Engineer: The target is a GIY-YIG domain-containing protein from Candidatus Pacearchaeota: MAWGRKKSGSVYFLRSTRANGAKQTYTGSTTRSVSTRLGEHKKSIGTKKSWVGRGTGVRLIGSFPSKNPRKAEATIKMRRRERFGY

The starting binder is a nanobody, numbered sequentially: QVKLQQSGGGLVQPGGSLRLSCAASESIFFILEAGWYRQAPGNQRELVATISYFGRTNYADSVKGRFTISRDNAKNTVYLQMNNLEPGDTAVYYCNLEAVTRDYRLPAYWGQGTQVTVSS

Backbone model:
Amino acid sequence: MAWGRKKSGSVYFLRSTRANGAKQTYTGSTTRSVSTRLGEHKKSIGTKKSWVGRGTGVRLIGSFPSKNPRKAEATIKMRRRERFGY
Amino acid sequence: QVKLQQSGGGLVQPGGSLRLSCAASESIFFILEAGWYRQAPGNQRELVATISYFGRTNYADSVKGRFTISRDNAKNTVYLQMNNLEPGDTAVYYCNLEAVTRDYRLPAYWGQGTQVTVSS
């Protein structure tokens, strides 16, 4: 059975420390290893080029495999937006 | 909808042990990060311990070596084993859970609280 044409990968969750010290959860996806993607996020800290990069630190707090990780990530982000009313 | 049920508190003599449990509802896909917090009367709620999805733990200095946080992912349950209890551990203990639901929501919830009393 084939599930679309999307490449398998992972959805992952980071705990980001924001510039004001607050902690927030970032949702991402990757078709590479989560550890590779986490390393890229950590290198982005302080660059101000991404949401994670505008923070002061990150750590991995979980992940799960997905046959369509981009769609799963998008669904999670959409449901968070519905919760907050926009 | 995620609901948390706490159990395992009570009255214990100094040097005793208790195990707290915090069970999440059947709607949870898995727990991302969980923690135990405590609040004594007149004090702010303080962090006791956290555990990540991968089992990484962190502890307050006041409980290191005496308390152990653990998780059972099959049961969506988090535990706090408390050994060598001291009167200063007396507080209401709250679990906090950040989770992923099966419909891809990321709720964060607090348990109802469990009283732990260490009294000679």

Analyst: Every structure and binding effect here is computed, not measured.

Engineer: In the first trial, is binding enhanced by the binder mutation L32I?

Analyst: No, it is predicted to diminish. L32, in CDR1, rests against target F13, I61 and G62, and with isoleucine the model finds no reliable pose. The two are equally hydrophobic, so shape may matter here. The starting design remains the reference.

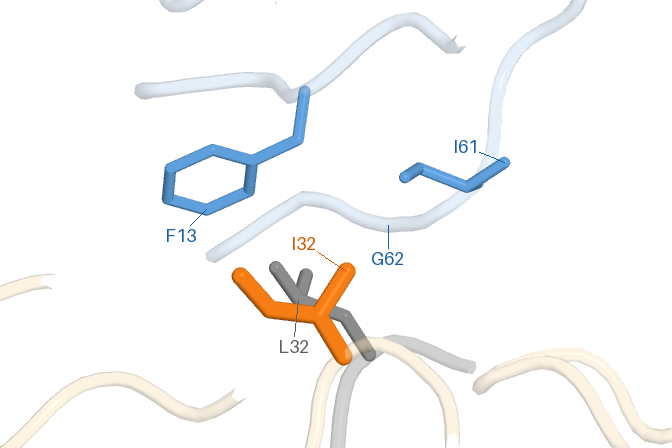
L32I beside target F13, I61 and G62, with the old side chain gray, the new one orange and target residues blue. These views use one predicted model apiece and draw its polar contacts as dashes; the text follows the consensus of the predictions, so the two can differ.

Engineer: Any binding penalty from Y53L with Y104Q?

Analyst: Yes, a large predicted penalty. Y53 in CDR2 lies against target G62, while Y104 in CDR3 covers target F64, A72, T75 and I76. The variant has no convincing pose. Glutamine may suit that largely nonpolar patch poorly, but either mutation could be responsible.

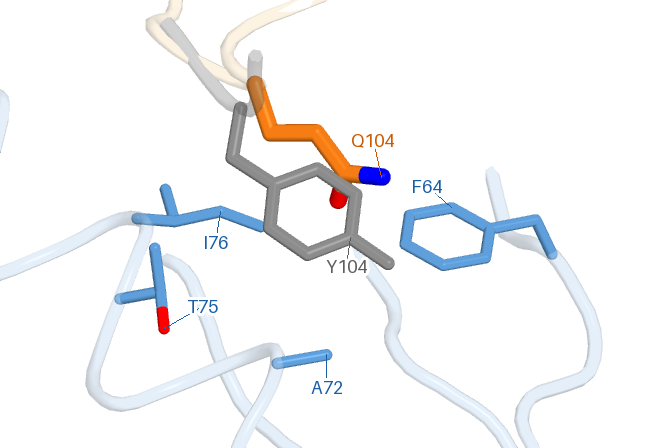
Y104Q overlaid on the reference pose, near target F64, A72, T75 and I76.

Engineer: Does R105P disrupt the binder's association with the target?

Analyst: Yes, the prediction is disrupted association, with an uncertain pose. R105 in CDR3 leans on target R79 despite their like charges. Proline removes that repulsion, but it also removes the long side chain and restricts the backbone, which may outweigh the relief.

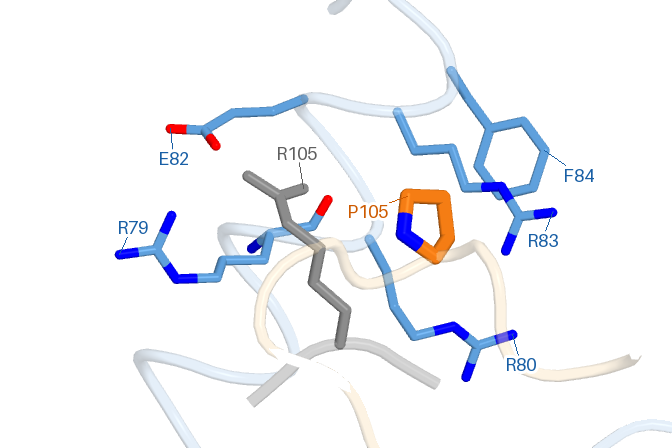
R105P overlaid on the reference pose, near target R79, R80, R83 and F84.

Engineer: Does Y104E cost us anything in binding?

Analyst: Yes, predicted binding is lost, and no dependable pose emerges. Glutamate puts a charge where the tyrosine ring meets target F64, A72, T75 and I76. Burying it there is probably unfavorable, even with target R79 nearby.

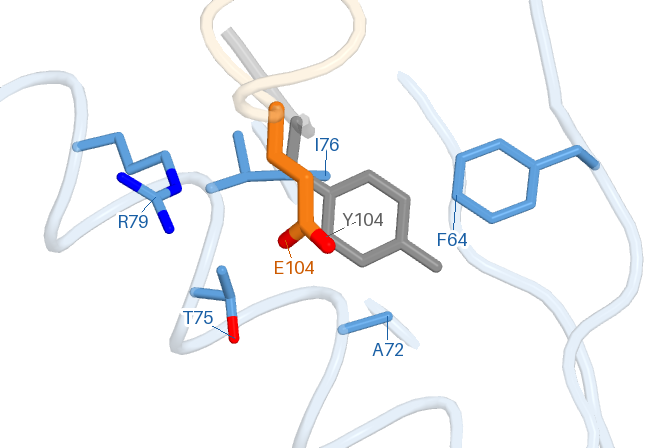
Y104E overlaid on the reference pose, near target F64, A72, T75, I76 and R79.

Engineer: Would L106A be considered affinity-maturing?

Analyst: No, it sharply erodes predicted affinity. L106 in CDR3 touches both F13 on a target strand and I76 on a target helix. Alanine is presumably too short to bridge them, and the model cannot place the variant with confidence.

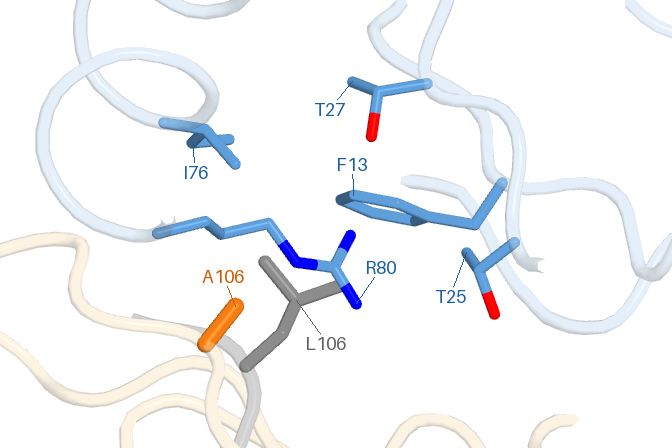
L106A among target F13, T25, T27, I76 and R80.

Engineer: Were the binder to carry S52T and D103S, how would it fare?

Analyst: Likely far worse than the reference, with no trustworthy pose. S52 in CDR2 has no consistent target contact, and D103 in CDR3 makes a backbone hydrogen bond with target R79. Losing a negative charge near target arginines could hurt, as could threonine's extra methyl, but this trial cannot separate them.

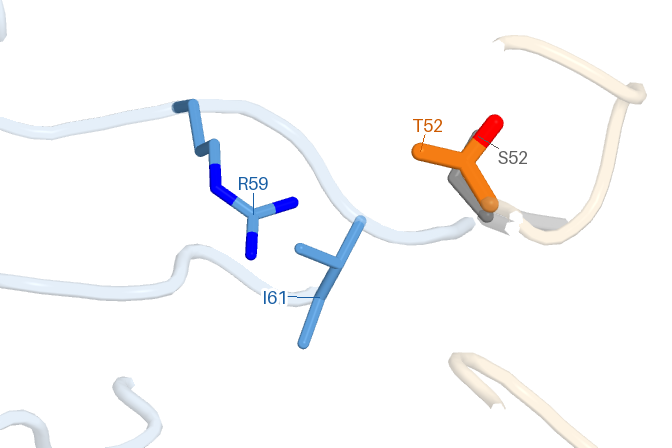
S52T overlaid on the reference pose, near target R59 and I61.

Engineer: Is binding enhanced by Y53S?

Analyst: Yes, enhanced in the prediction, and this becomes the reference. Where tyrosine simply lies against target G62, serine hydrogen-bonds to the backbone of target I61. Binder F54 also gains contact with I61, though binder F30 loses target F13. A small polar side chain seems to suit this strand's exposed backbone.

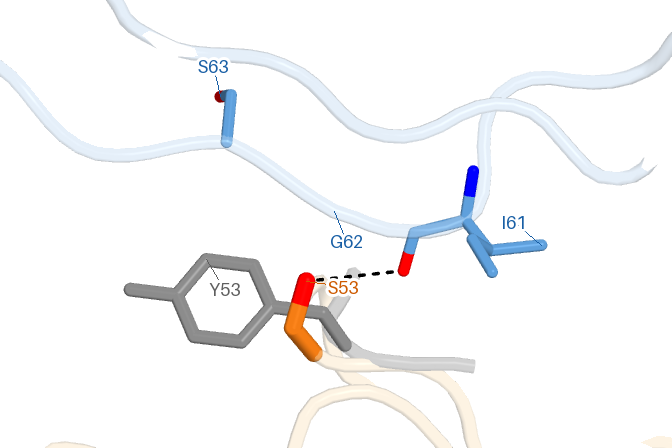
Y53S beside target I61, G62 and S63.

Engineer: Any penalty from adding S53F and E98D to that design?

Analyst: Yes, a predicted penalty, and the pose changes. F53 trades serine's hydrogen bond for packing against target F13 and I61. E98 in CDR3 has a salt bridge to target R15 and a hydrogen bond to T25, whereas D98 lies against target R79 and pairs with R83. With both polar anchors altered, neither mutation can be singled out.

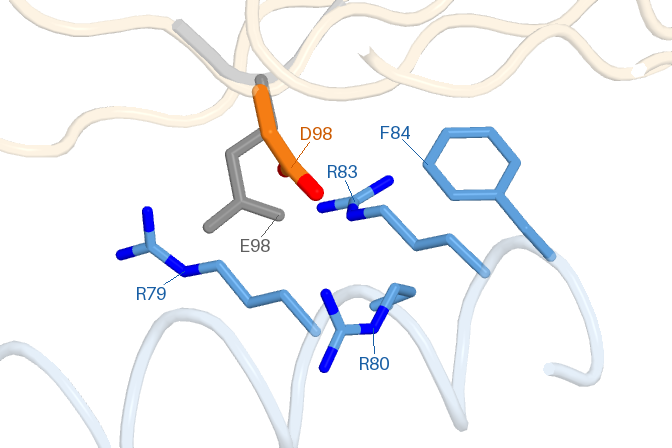
E98D near target R79, R80, R83 and F84, with the reference binder overlaid on the variant's pose.

Engineer: Does P107L disrupt association?

Analyst: No, association is predicted to improve, so we carry it forward. P107 in CDR3 only grazes target R83, while leucine settles against it, plausibly along the nonpolar stem of the arginine. Binder F30 also regains target F13 and picks up S63.

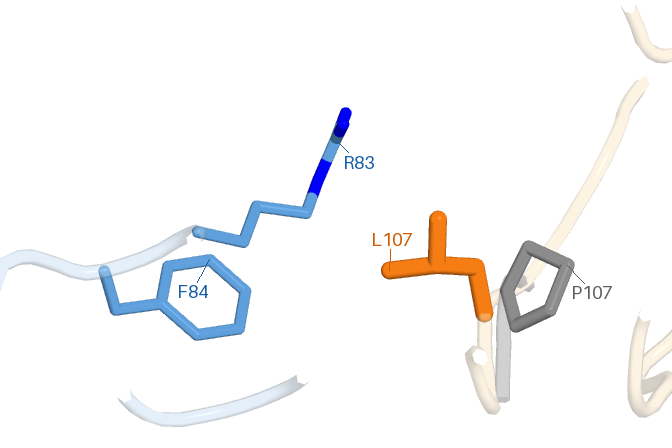
P107L beside target R83 and F84.

Engineer: Do Y104R and R105Y together cost us anything?

Analyst: Yes, modelled binding drops. R104 keeps target T75 and I76 but loses A72, and binder F30 again loses target F13. Y105 sheds the charge clash with target R79 and contacts both R79 and R83. That looks helpful, so I suspect position 104, though the pair leaves it unproven.

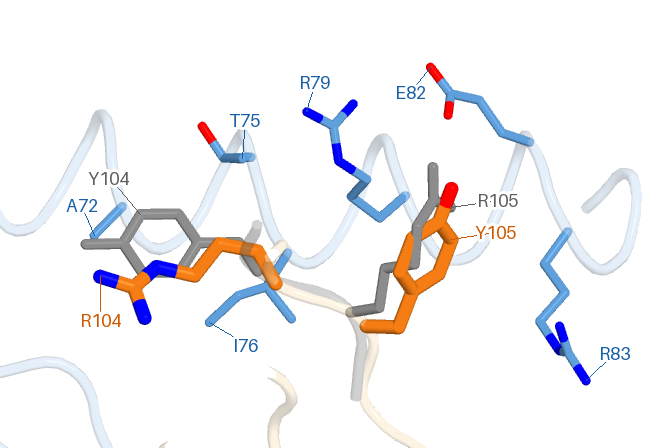
Y104R and R105Y near target A72, T75, I76, R79 and R83.

Engineer: Would F54W with L107S count as affinity-maturing?

Analyst: No, predicted affinity stays about flat, and the reference stands. F54 spans target L60, I61 and G62, but the bulkier tryptophan keeps only L60. S107 replaces packing on target R83 with a hydrogen bond to it. Both changes may be neutral, or they may offset each other.

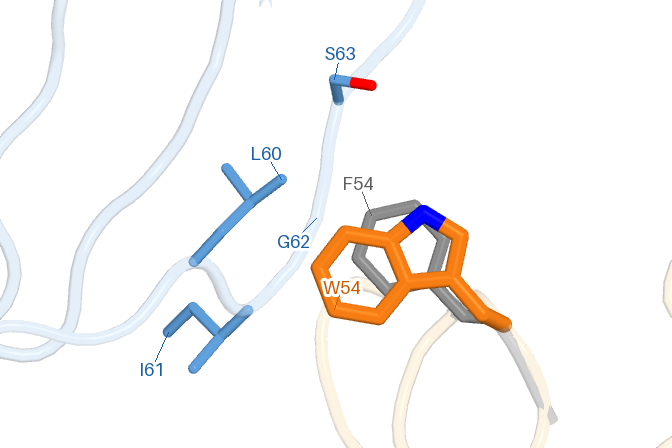
F54W beside target L60, I61, G62 and S63.

Engineer: Were the binder to carry E98D alone, how would it compare?

Analyst: Likely worse than the reference. Aspartate keeps the charge but is a methylene shorter. It only brushes target R15, losing glutamate's salt bridge and its hydrogen bond to target T25, and binder L107 comes off target R83. Reach appears to matter as well as charge.

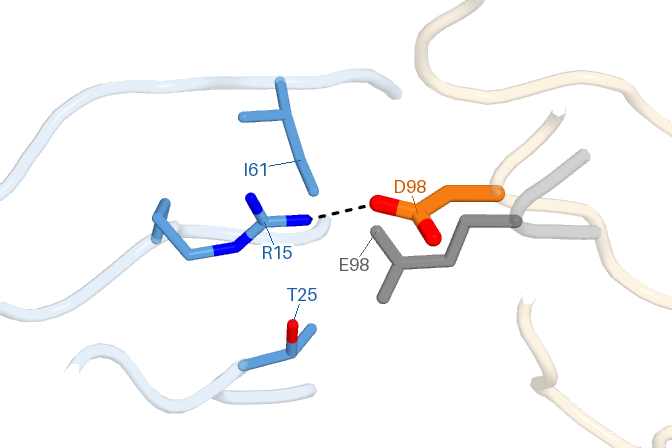
E98D near target R15, T25 and I61.

Engineer: Is binding enhanced by L32V with F54T?

Analyst: Yes, computed binding is enhanced, making this the reference. Both smaller residues give up target G62, with V32 keeping F13 and I61, and T54 keeping L60 and I61. Binder S52 now meets target I61, binder S53 adds a backbone-to-backbone hydrogen bond with it, and binder E98 nestles against target T25. Less bulk may let CDR2 approach the strand more closely, but the credit belongs to the pair.

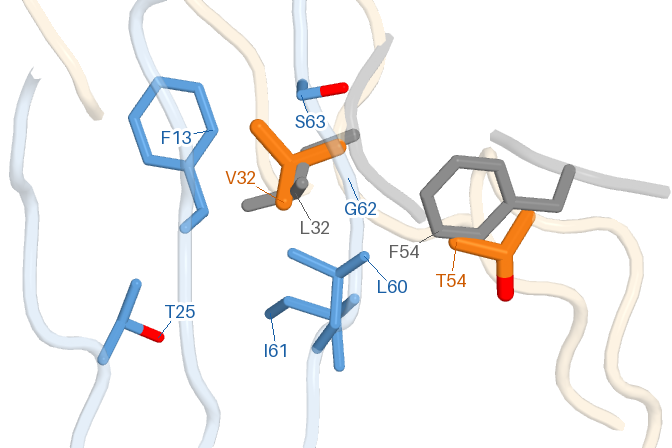
L32V and F54T near target F13, T25, L60, I61 and G62.

Engineer: Any binding penalty from Y104I?

Analyst: Yes, the prediction shows a penalty. Isoleucine touches target A72, T75 and I76, just as tyrosine does in the reference, so the contacts don't explain it. Perhaps a broad ring covers this helix better than a hydrophobic side chain of another shape.

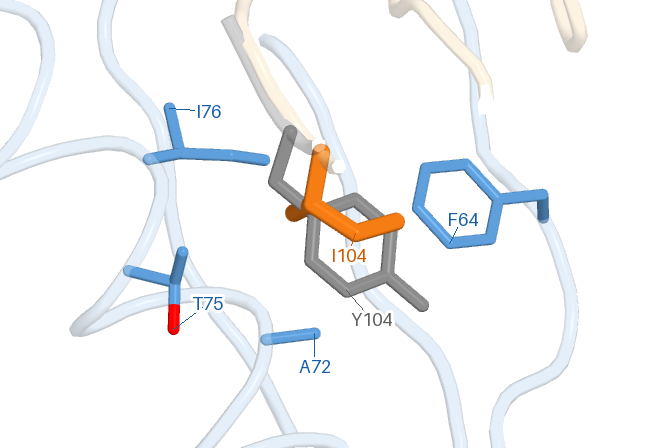
Y104I near target F64, A72, T75 and I76.

Engineer: Does E98D disrupt association in the current reference?

Analyst: Yes, predicted association is disrupted here too. This time aspartate keeps the salt bridge to target R15, but it loses both the hydrogen bond and the packing with target T25. Glutamate's length seems necessary to engage both residues at once.

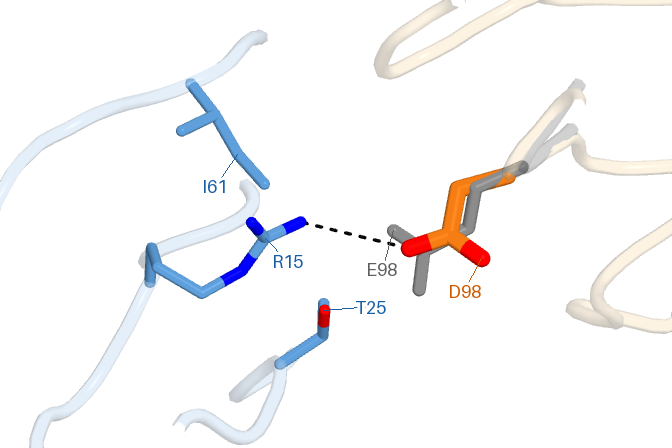
E98D beside target R15, T25 and I61.

Engineer: Does S53P cost us anything?

Analyst: Yes, a great deal of predicted binding is lost. Proline has neither a hydroxyl nor a backbone NH, and serine's hydrogen bonds to target I61 give way to simple contact with G62. Binder F30, S52 and T54 also lose target G62, I61 and L60, respectively, suggesting that serine helps seat its neighbors.

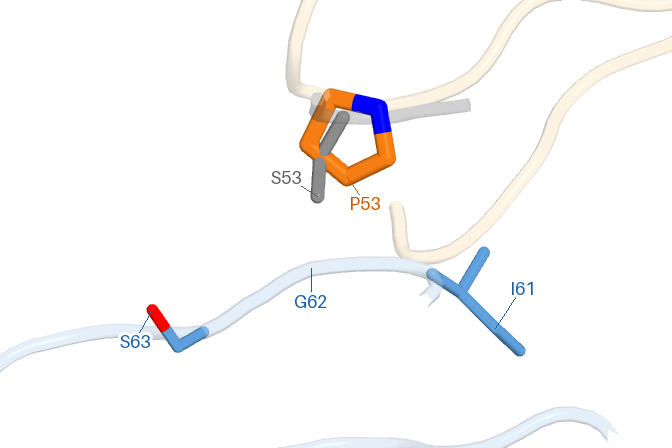
S53P beside target I61, G62 and S63.

Engineer: Would R105L with L107I be considered affinity-maturing?

Analyst: Yes, it matures predicted affinity, and we keep both. L105 stays against target R79 without the like charge and also reaches R83. Position 107 moves from target R83 to F84, and binder L106 gains a backbone hydrogen bond with target R80. Nonpolar side chains plausibly fit this helix's arginine stems and aromatic ring, though neither mutation is isolated.

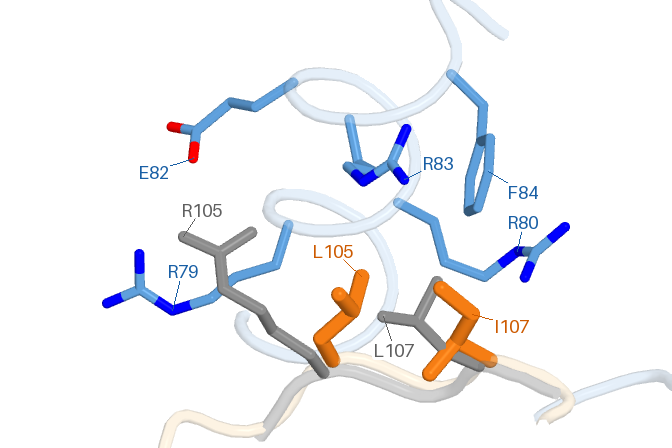
R105L and L107I near target R79, R80, R83 and F84.

Engineer: Which design is best overall?

Analyst: That last one, which carries L32V, Y53S, F54T, R105L and P107I relative to the start. It is predicted to bind far better, with a confidently modelled interface: QVKLQQSGGGLVQPGGSLRLSCAASESIFFIVEAGWYRQAPGNQRELVATISSTGRTNYADSVKGRFTISRDNAKNTVYLQMNNLEPGDTAVYYCNLEAVTRDYLLIAYWGQGTQVTVSS

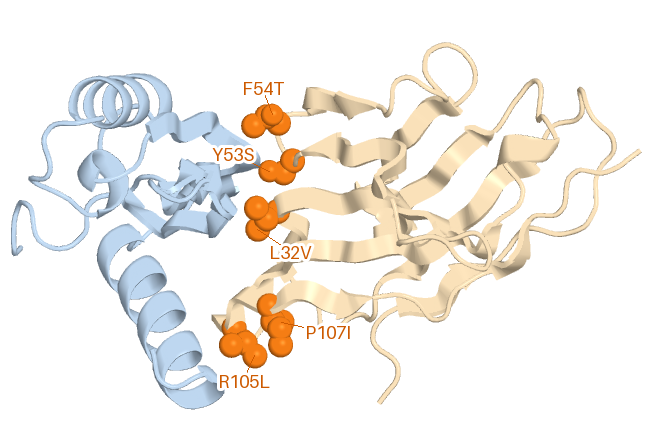
The final complex, with the target pale blue, the binder pale orange and side chains that differ from the start as orange spheres.

Engineer: What does this target want from a binder?

Analyst: On the strands, the predictions favor hydrophobic cover of target F13, I61 and F64, supplied by binder F29, F30, V32, V100 and L106. They favor serine at binder position 53, hydrogen-bonded to the target I61 backbone, with the smaller V32 and T54 as a pair. Target R15 and R59 are met by acids, binder E33 pairing with both and E98 reaching R15 and T25.

On the helical side, they favor binder Y104 over target A72, T75 and I76, and a full-sized hydrophobic side chain at 106. Uncharged, nonpolar residues at binder 105 and 107 suit target R79, R83 and F84, while binder D103 and L106 make backbone hydrogen bonds with target R79 and R80.

They argue against proline at binder positions 53 or 105, isoleucine at 32, shortening E98 or L106, and replacing Y104, since every design that does so is predicted to bind worse.